Interviewer: A tryptophan lies on a strand of our target, an HNH endonuclease from Enterobacteriaceae, in a site that mixes aromatic and positively charged side chains. The binder is a 71-residue minibinder.

The target's sequence is: MQELTFAYLREALSYDPDSGLFTWKERPKSHFSSVKACNQSNSHFAGKIAGSKDPKHGYLRIKLCGKNHKAHRLAWLFMHGCWPEGEIDHVNGIRDDNRMENLRDVSHKLNMRNRATPITNRHGLPGVSYRNRKKPWFAQIMNNDGRNEYLGSFKTPEEASCAYLLRARELGYHEQHGNRS

The starting design is: MSYGYKLSPKDREVNKELYKQLKEMLKKVKDPELRKEIKQAIREFEESGFNHPGLGIEAFAMLQEAKEALQ

The predicted pose of the binder on its target:
């Protein structure tokens, strides 16, 4: 059973941060134990909306790599390239509303003694924010002097996230814990 | 709730077929944890009237896991 990675997730699903919906893609043979299983799964499910609402707690789940994952955690991984450090909060309290603007990683408190901690945004990508502009996605990062650096505005959240991650590496930030490398 | 839409008749038939296969597989599977998952999926199919867009692929995965375990 393959461990779920960012690459695997992006091969299996598409995610629309504005609607909050995942959709199954045509998945490669490597996701299945046989070509027959691959063809059957794609025939039945490719192009369909992904996720099941758990009746006990109301969160959406998606089964990948032999495990049920909460869809809001997958949305975070999809948009950031890494798992959230803590719980994900639904800002409006609607547990199956997984629009990126409705998700917040509540484990993040800026710790001034941990100067490598990145600034979180409303869309769940570290240092990436949305404004209604021609290039709506912008990136910023807390530098080693304790000041925000503006890294640019971009047409896609992926471009903004890439700029953030490149600058974070230059500043010596570790992905989740601020360790210097 | 955005997740309450009806499946096409074709997709509901896929769900009904997977449900039948889960019930048959439950007779063969011995692993307690997999049996628990299968029983839960059966219950969810029945409660939703097979109008559950995400459960079909979960059931498909459970059936593949069960087939591998029986080999």
């Amino acid at each position: 059973m393959q461990e779920l990675t960012f690459a695997y997730l992006r091969e299996a699903l598409s995610y629309d941060p504005d609607s909050g919906l995942f959709t199954w893609k045509e998945r490669p043979k490597s996701h299945f134990s046989s070509v027959k299983a691959c063809n059957q799964s794609n025939s039945h499910f490719a192009g369909k909306i992904a996720g099941s609402k758990d009746p006990k707690h109301g969160y959406l789940r998606i089964k990948l790599c032999g495990k049920n994952h909460k869809a809001h955690r997958l949305a975070w991984l999809f948009m950031h390239g890494c798992w959230p450090e803590g719980e994900i909060d639904h800002v409006n309290g609607i547990r199956d509303d997984n629009r990126m603007e409705n998700l917040r990683d509540v484990s993040h408190k800026l710790n001034m003694r941990n100067r490598a901690t990145p600034i979180t945004n409303r869309h769940g990508l570290p240092g990436v924010s949305y404004r209604n502009r021609k290039k709506p996605w912008f990136a910023q990062i807390m530098n080693n002097d304790g000041r925000n650096e503006y890294l640019g505005s971009f047409k896609t959240p992926e471009e903004a996230s890439c700029a953030y991650l490149l600058r974070a590496r230059e500043l010596g930030y570790h992905e989740q814990h601020g360790n210097r490398s | 709730m955005s997740y309450g839409y009806k499946l096409s008749p074709k997709d509901r038939e896929v769900n009904k077929e997977l449900y039948k296969q889960l019930k048959e597989m439950l007779k063969k599977v011995k692993d307690p944890e997999l049996r628990k998952e299968i029983k839960q999926a059966i219950r969810e199919f029945e409660e939703s009237g097979f109008n559950h867009p995400g459960l079909g692929i979960e059931a498909f995965a459970m059936l593949q896991e069960a087939k591998e375990a029986l080999q």

How do the two meet?

Designer: Every structure and outcome here is computed, and none rests on a binding measurement. On the binder's third helix, I57 lies against that tryptophan, W24, and the target's F45, while binder F60 rests along the helix bearing F45. The binder's D11 pairs with target K48, its E44 and E58 with target R61, and its E37 and E65 with target K63. Each variant is compared with the parent, meaning the best design so far.

Interviewer: What does the replacement M62I do?

Designer: It is predicted to bind far better and becomes the parent. Both methionine and isoleucine at this third-helix position only graze target K63. Elsewhere, binder Y3 gains contact with target I49, and binder Y5 adds a hydrogen bond to that residue's backbone. The stiffer, branched side chain may adjust how the binder sits, but its own contact doesn't explain the gain.

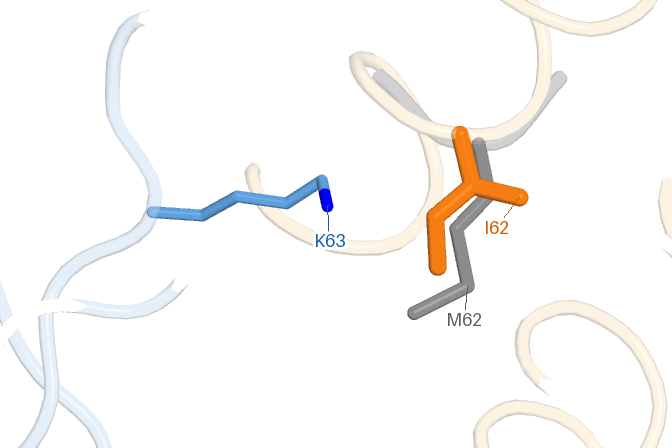
M62I beside target K63, with the old side chain in gray, the new one in orange and the target's residues in blue. These views use one predicted model apiece and draw its polar contacts as dashes; the text follows the consensus of the predictions, so the two can differ.

Interviewer: And E33K, in the second helix?

Designer: It performs about the same in silico, so the parent stays. Neither side chain keeps a steady hold on the target, which probably explains why even reversing the charge matters so little.

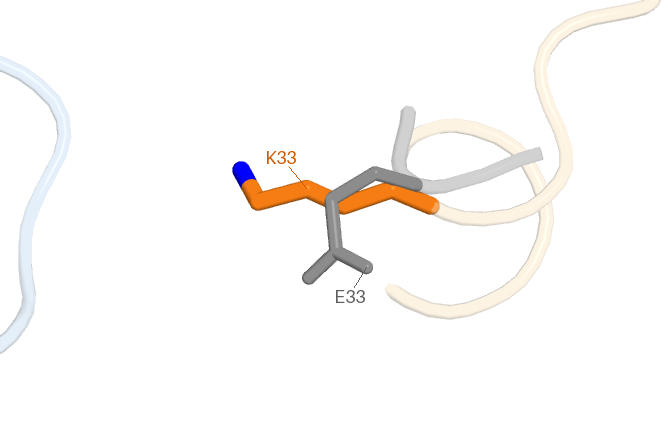
E33K, with no target residue near enough to be drawn.

Interviewer: How does D11E fare?

Designer: It is predicted to bind far worse. The aspartate, on the first helix, forms a salt bridge with target K48, whereas the glutamate variant cannot be placed reliably on the target. The charge is unchanged, so the extra methylene may spoil the geometry of the pairing. The binder keeps D11.

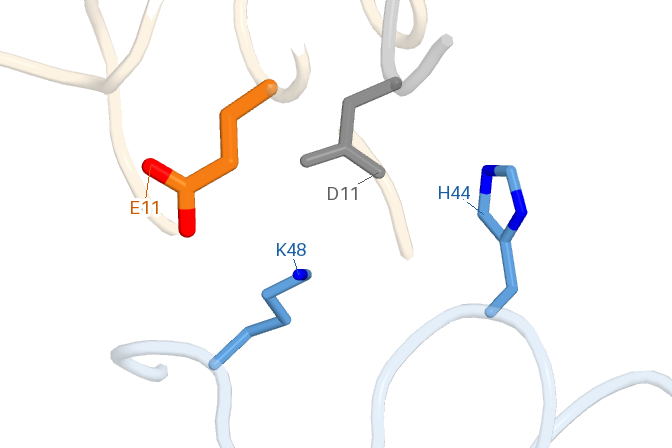
D11E with target H44 and K48.

Interviewer: What about I57V?

Designer: This variant underperforms by a wide margin in silico and is dropped. Isoleucine fits against the rings of target W24 and F45, and with valine no dependable complex emerges. Valine keeps the branching but is a carbon smaller, so it may suit those rings less well, though that is only a guess.

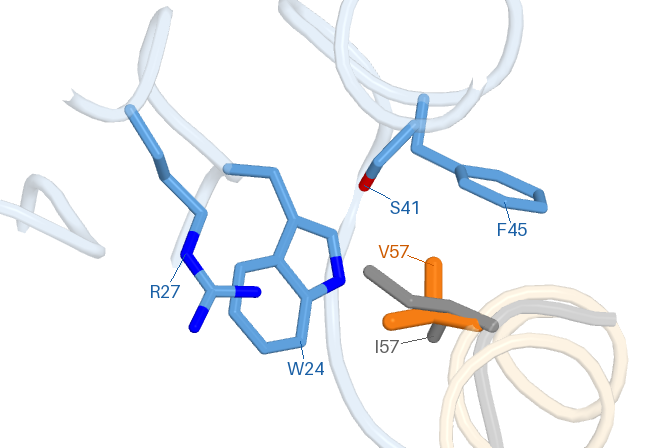
I57V among target W24, R27, S41 and F45.

Interviewer: What happens with H52K?

Designer: It outperforms the parent in silico and is carried forward with M62I. The histidine, in the loop before the third helix, leans on target S52; the lysine instead hydrogen-bonds to the backbone of target K53. Binder G54 and E58 lose their hydrogen bonds to target S52 in the exchange. Lysine's length and flexibility may let it reach a partner that is worth that cost.

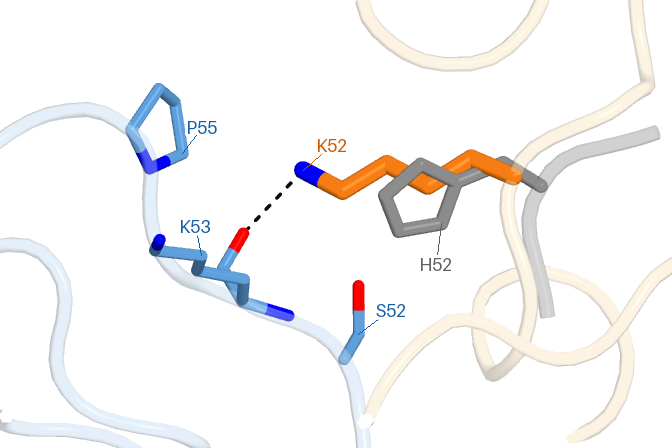
H52K near target S52, K53 and P55.

Interviewer: How does Y5S compare?

Designer: It is predicted to bind much worse, so the tyrosine stays. From the binder's opening loop, Y5 rests against target I49 and hydrogen-bonds to its backbone. With serine, the binder's placement becomes uncertain. A small polar side chain presumably cannot cover a hydrophobic neighbour as a ring does.

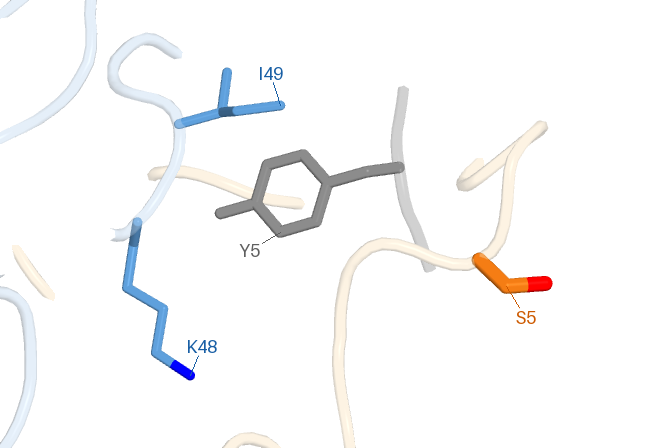
Y5S laid onto the parent's pose, with target K48 and I49.

Interviewer: What does I57V do now that the parent carries H52K?

Designer: Again it underperforms heavily in silico and is set aside. The parent's isoleucine still meets target W24 and F45, and the valine variant still lacks a trustworthy binding arrangement. The change in the nearby loop doesn't rescue it.

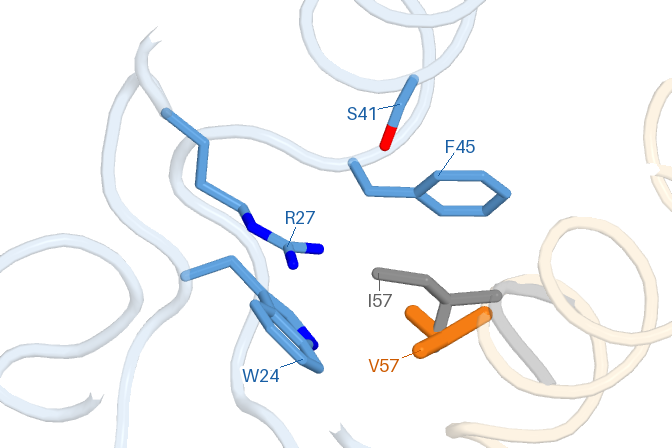
I57V laid onto the parent's pose, with target W24, R27, S41 and F45.

Interviewer: And V14H?

Designer: It is predicted to bind far worse, and valine is retained. This first-helix residue sits against target H44, and the histidine variant yields no convincing complex. A larger, more polar ring may be hard to accommodate where a compact hydrophobic group fits.

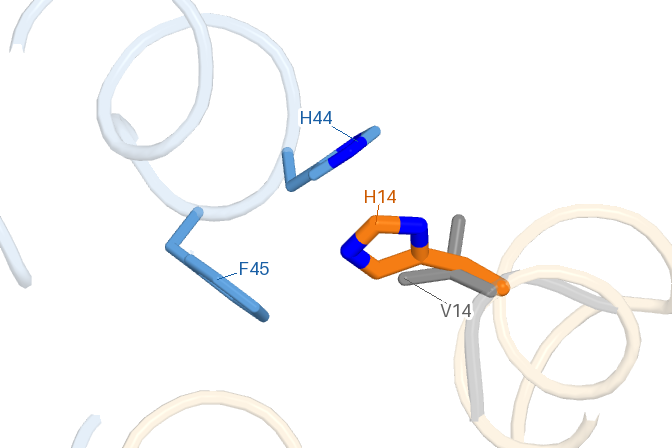
V14H overlaid on the parent's pose, beside target H44 and F45.

Interviewer: What comes of G54E?

Designer: It greatly underperforms the parent in silico and is not kept. This loop glycine only skims target G51 and S52, yet glutamate leaves the binder without a well-defined position. There may be little room here, or the loop may need a backbone shape that glycine adopts most easily.

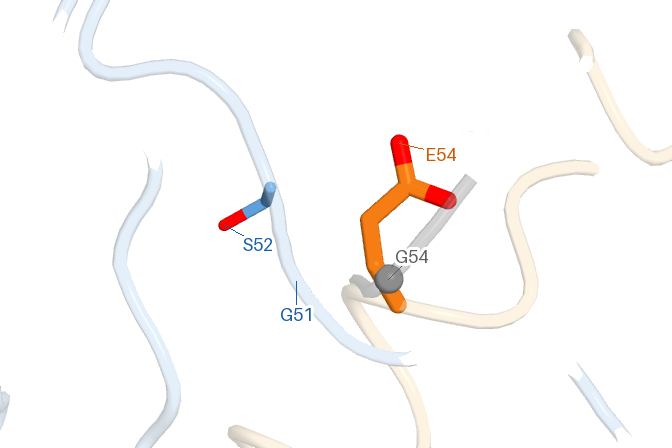
G54E next to target G51 and S52.

Interviewer: How about I57A?

Designer: It is predicted to bind better, and it joins M62I and H52K in the parent. Alanine touches target W24 and F45, just as isoleucine does. Binder E58 shifts its packing from target K63 to R61, and binder E68 settles against target S33. Alanine favors helices and lacks the branch near the backbone that isoleucine and valine share, so it may let the third helix seat differently. Size alone cannot be the reason, since valine is intermediate and fares worst.

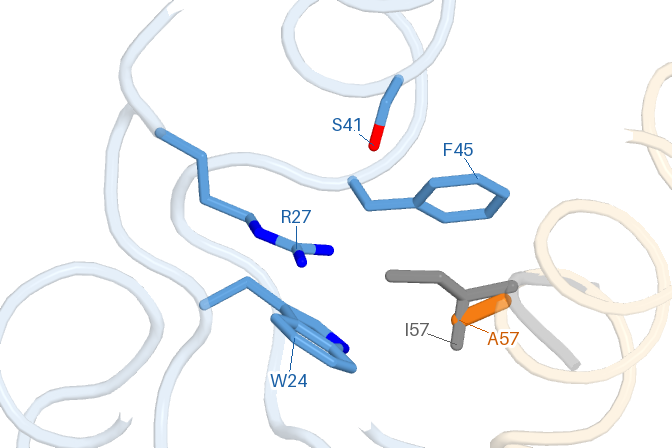
I57A among target W24, R27, S41 and F45.

Interviewer: What is the effect of E68Q?

Designer: Predicted binding is about level, and the parent is unchanged. Near the end of the third helix, glutamate lies against target S33, while glutamine only brushes it. Neither the charge nor the closeness of this contact seems to count for much.

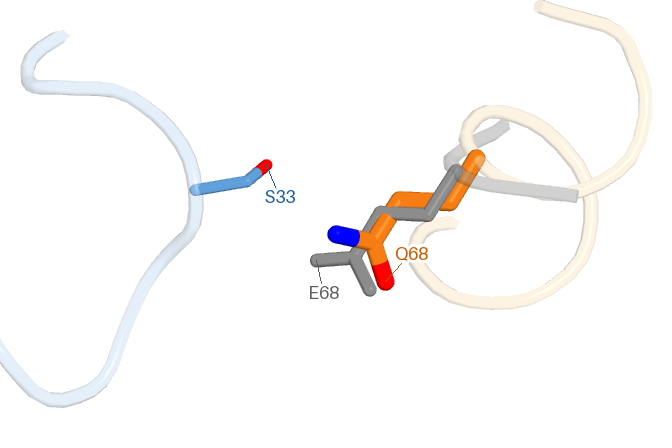
E68Q beside target S33.

Interviewer: And G56D?

Designer: It underperforms severely in silico, so glycine remains. Binder G56, early in the third helix, makes only glancing contact with target F45, and the aspartate variant has no reliable fit. Pushing a carboxylate toward a nonpolar ring probably costs both space and favorable contact with water.

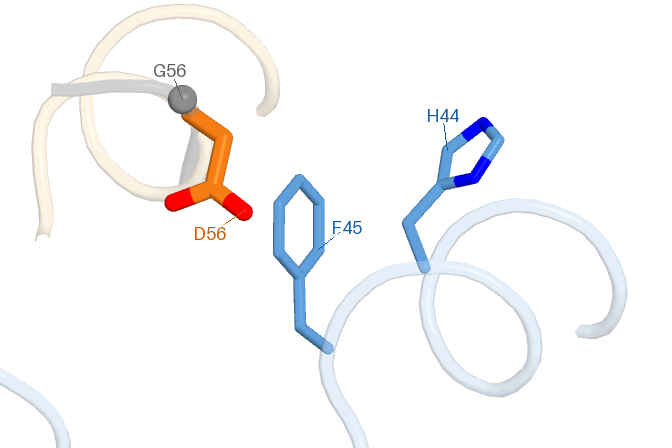
G56D laid onto the parent's pose, with target H44 and F45.

Interviewer: Where does E58W land?

Designer: It is predicted to bind far worse and is discarded. This third-helix glutamate lies along target R61 and forms a salt bridge with it. With tryptophan, the arrangement of the complex is in doubt. Losing the charge pair and adding a bulky ring could each contribute, and this variant cannot separate them.

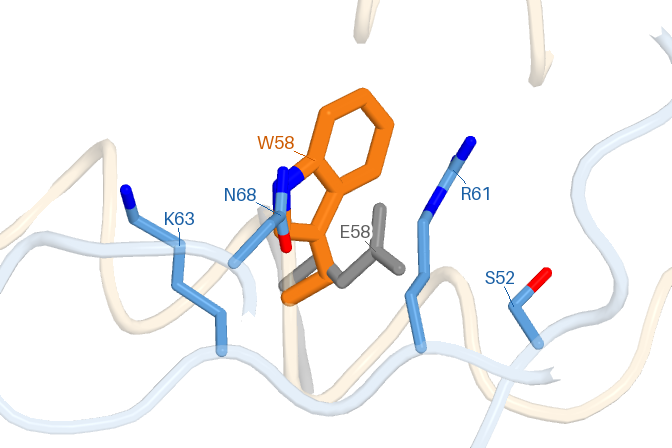
E58W overlaid on the parent's pose, with target S52, R61, K63 and N68.

Interviewer: What does G56I give?

Designer: It falls far below the parent in silico, which keeps its glycine. In place of the light touch on target F45, there is no credible docked structure. Since a hydrophobic side chain fails as the acidic one does, lack of room is a likelier common cause than charge.

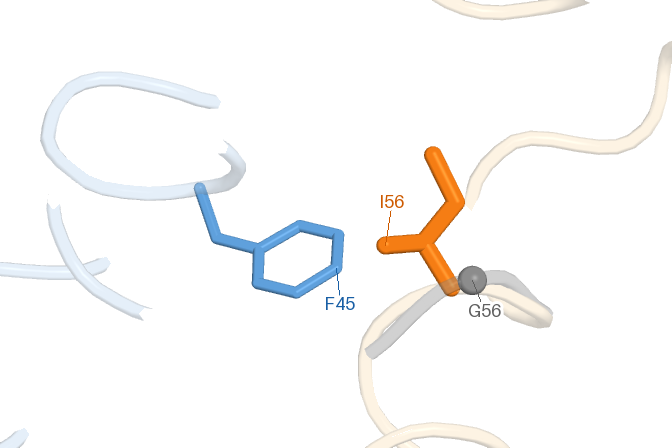
G56I laid onto the parent's pose, beside target F45.

Interviewer: How does Y3Q do?

Designer: It is predicted to bind about as well as the parent, which stays. In the opening loop, the tyrosine touches target L21, I49, G51, L60 and D96 and hydrogen-bonds to the target's backbone at A50 and G51. Glutamine makes no lasting contact, and binder Y5 also loses its hydrogen bond to target I49. The contacts don't explain the unchanged result, a reminder that a residue can touch many neighbours and still be dispensable.

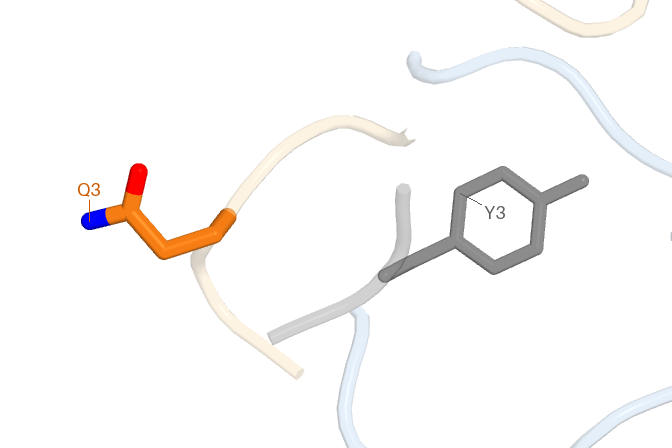
Y3Q with the old binder laid onto the new pose, and no target residue close enough to be drawn.

Interviewer: And Y5F?

Designer: It roughly matches the parent in silico without displacing it. Phenylalanine still rests on target I49 but, lacking the hydroxyl, makes no hydrogen bond to its backbone. Taken with Y5S, this suggests that the ring is the useful part of the binder's Y5.

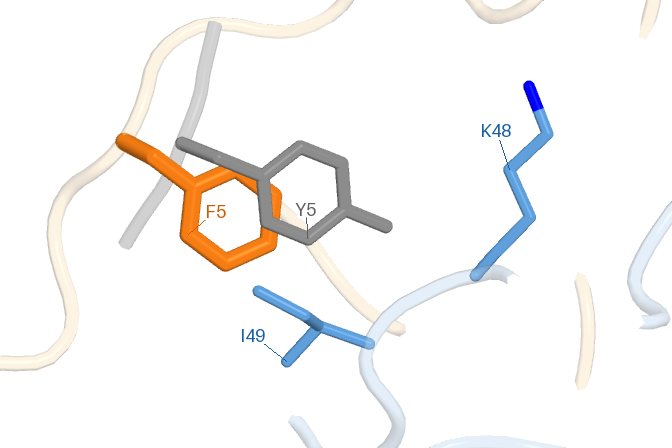
Y5F with target K48 and I49.

Interviewer: What happens with G54S?

Designer: It is predicted to bind much worse, so glycine is kept. Where glycine hardly meets target G51 and S52, serine presses against both, hydrogen-bonds to their backbones and bonds to the S52 side chain too. Meanwhile, binder P53 loses its backbone hydrogen bond to target S52. Given G54E as well, I infer that a side chain here disturbs the loop by more than new bonds can repay.

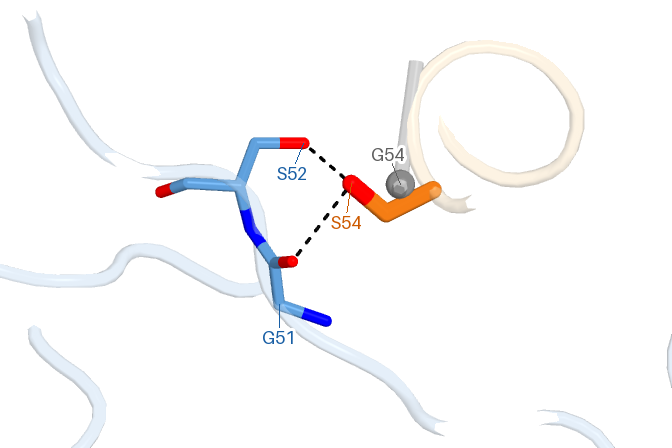
G54S next to target G51 and S52.

Interviewer: What about Y3I?

Designer: It comes out about even in silico, leaving the parent in place. Isoleucine holds none of the tyrosine's contacts steadily, although binder M1 now reaches target L21. That might compensate a little, but glutamine is tolerated without it, so this end of the binder more likely contributes little.

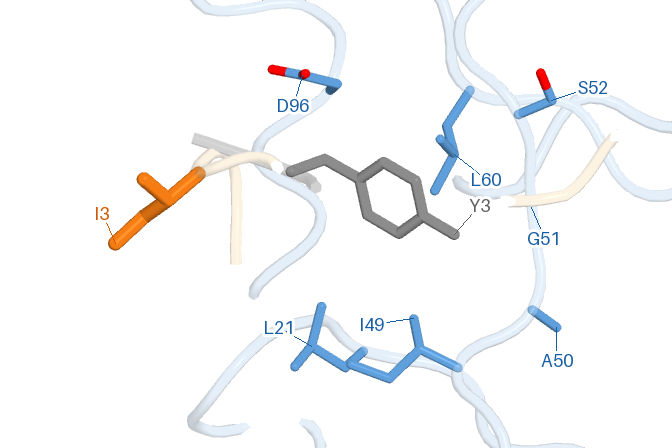
Y3I with target L21, I49, A50, G51, S52, L60 and D96.

Interviewer: Which design ranks highest overall?

Designer: The one carrying M62I, H52K and I57A. It is predicted to bind far better than the start, and its interface is modelled with confidence.

Its sequence is: MSYGYKLSPKDREVNKELYKQLKEMLKKVKDPELRKEIKQAIREFEESGFNKPGLGAEAFAILQEAKEALQ

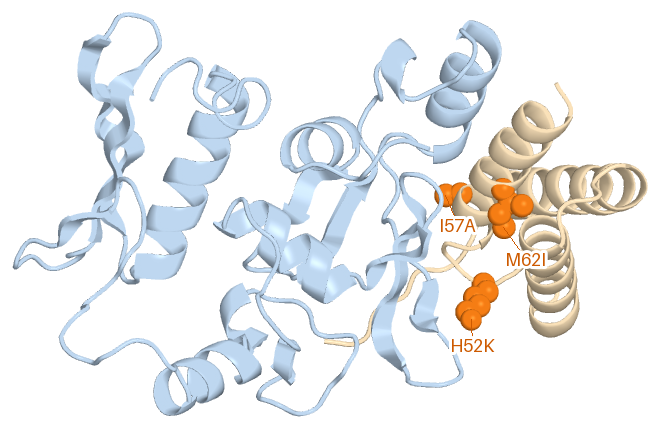
The whole final complex, with the target in pale blue, the binder in pale orange and the side chains that differ from the start as orange spheres.

Interviewer: So what does this target want from a binder?

Designer: The predictions favor a helix fitted closely to the target's aromatic patch, with acidic residues meeting the basic ones nearby. Against target W24 and F45, alanine at binder position 57 beats isoleucine, and valine does much worse than either. Isoleucine is preferred to methionine at binder position 62, by target K63, and lysine to histidine at binder position 52, where it reaches the backbone of target K53.

They also favor keeping the binder's short acidic D11 for target K48, its acidic E58 for target R61, its compact V14 for target H44, and an aromatic ring at its position 5 for target I49. Binder F60 and the salt bridges from binder E37, E44 and E65 appear in both the starting and final interfaces, but no variant tests them. Binder positions 3, 33 and 68 tolerate the replacements tried.

What the predictions disfavor in the binder is adding side chains at G54 or G56, lengthening D11, putting large rings at V14 or E58, and shrinking Y5 to serine. At this site, neither a conservative replacement nor an extra hydrogen bond is automatically safe.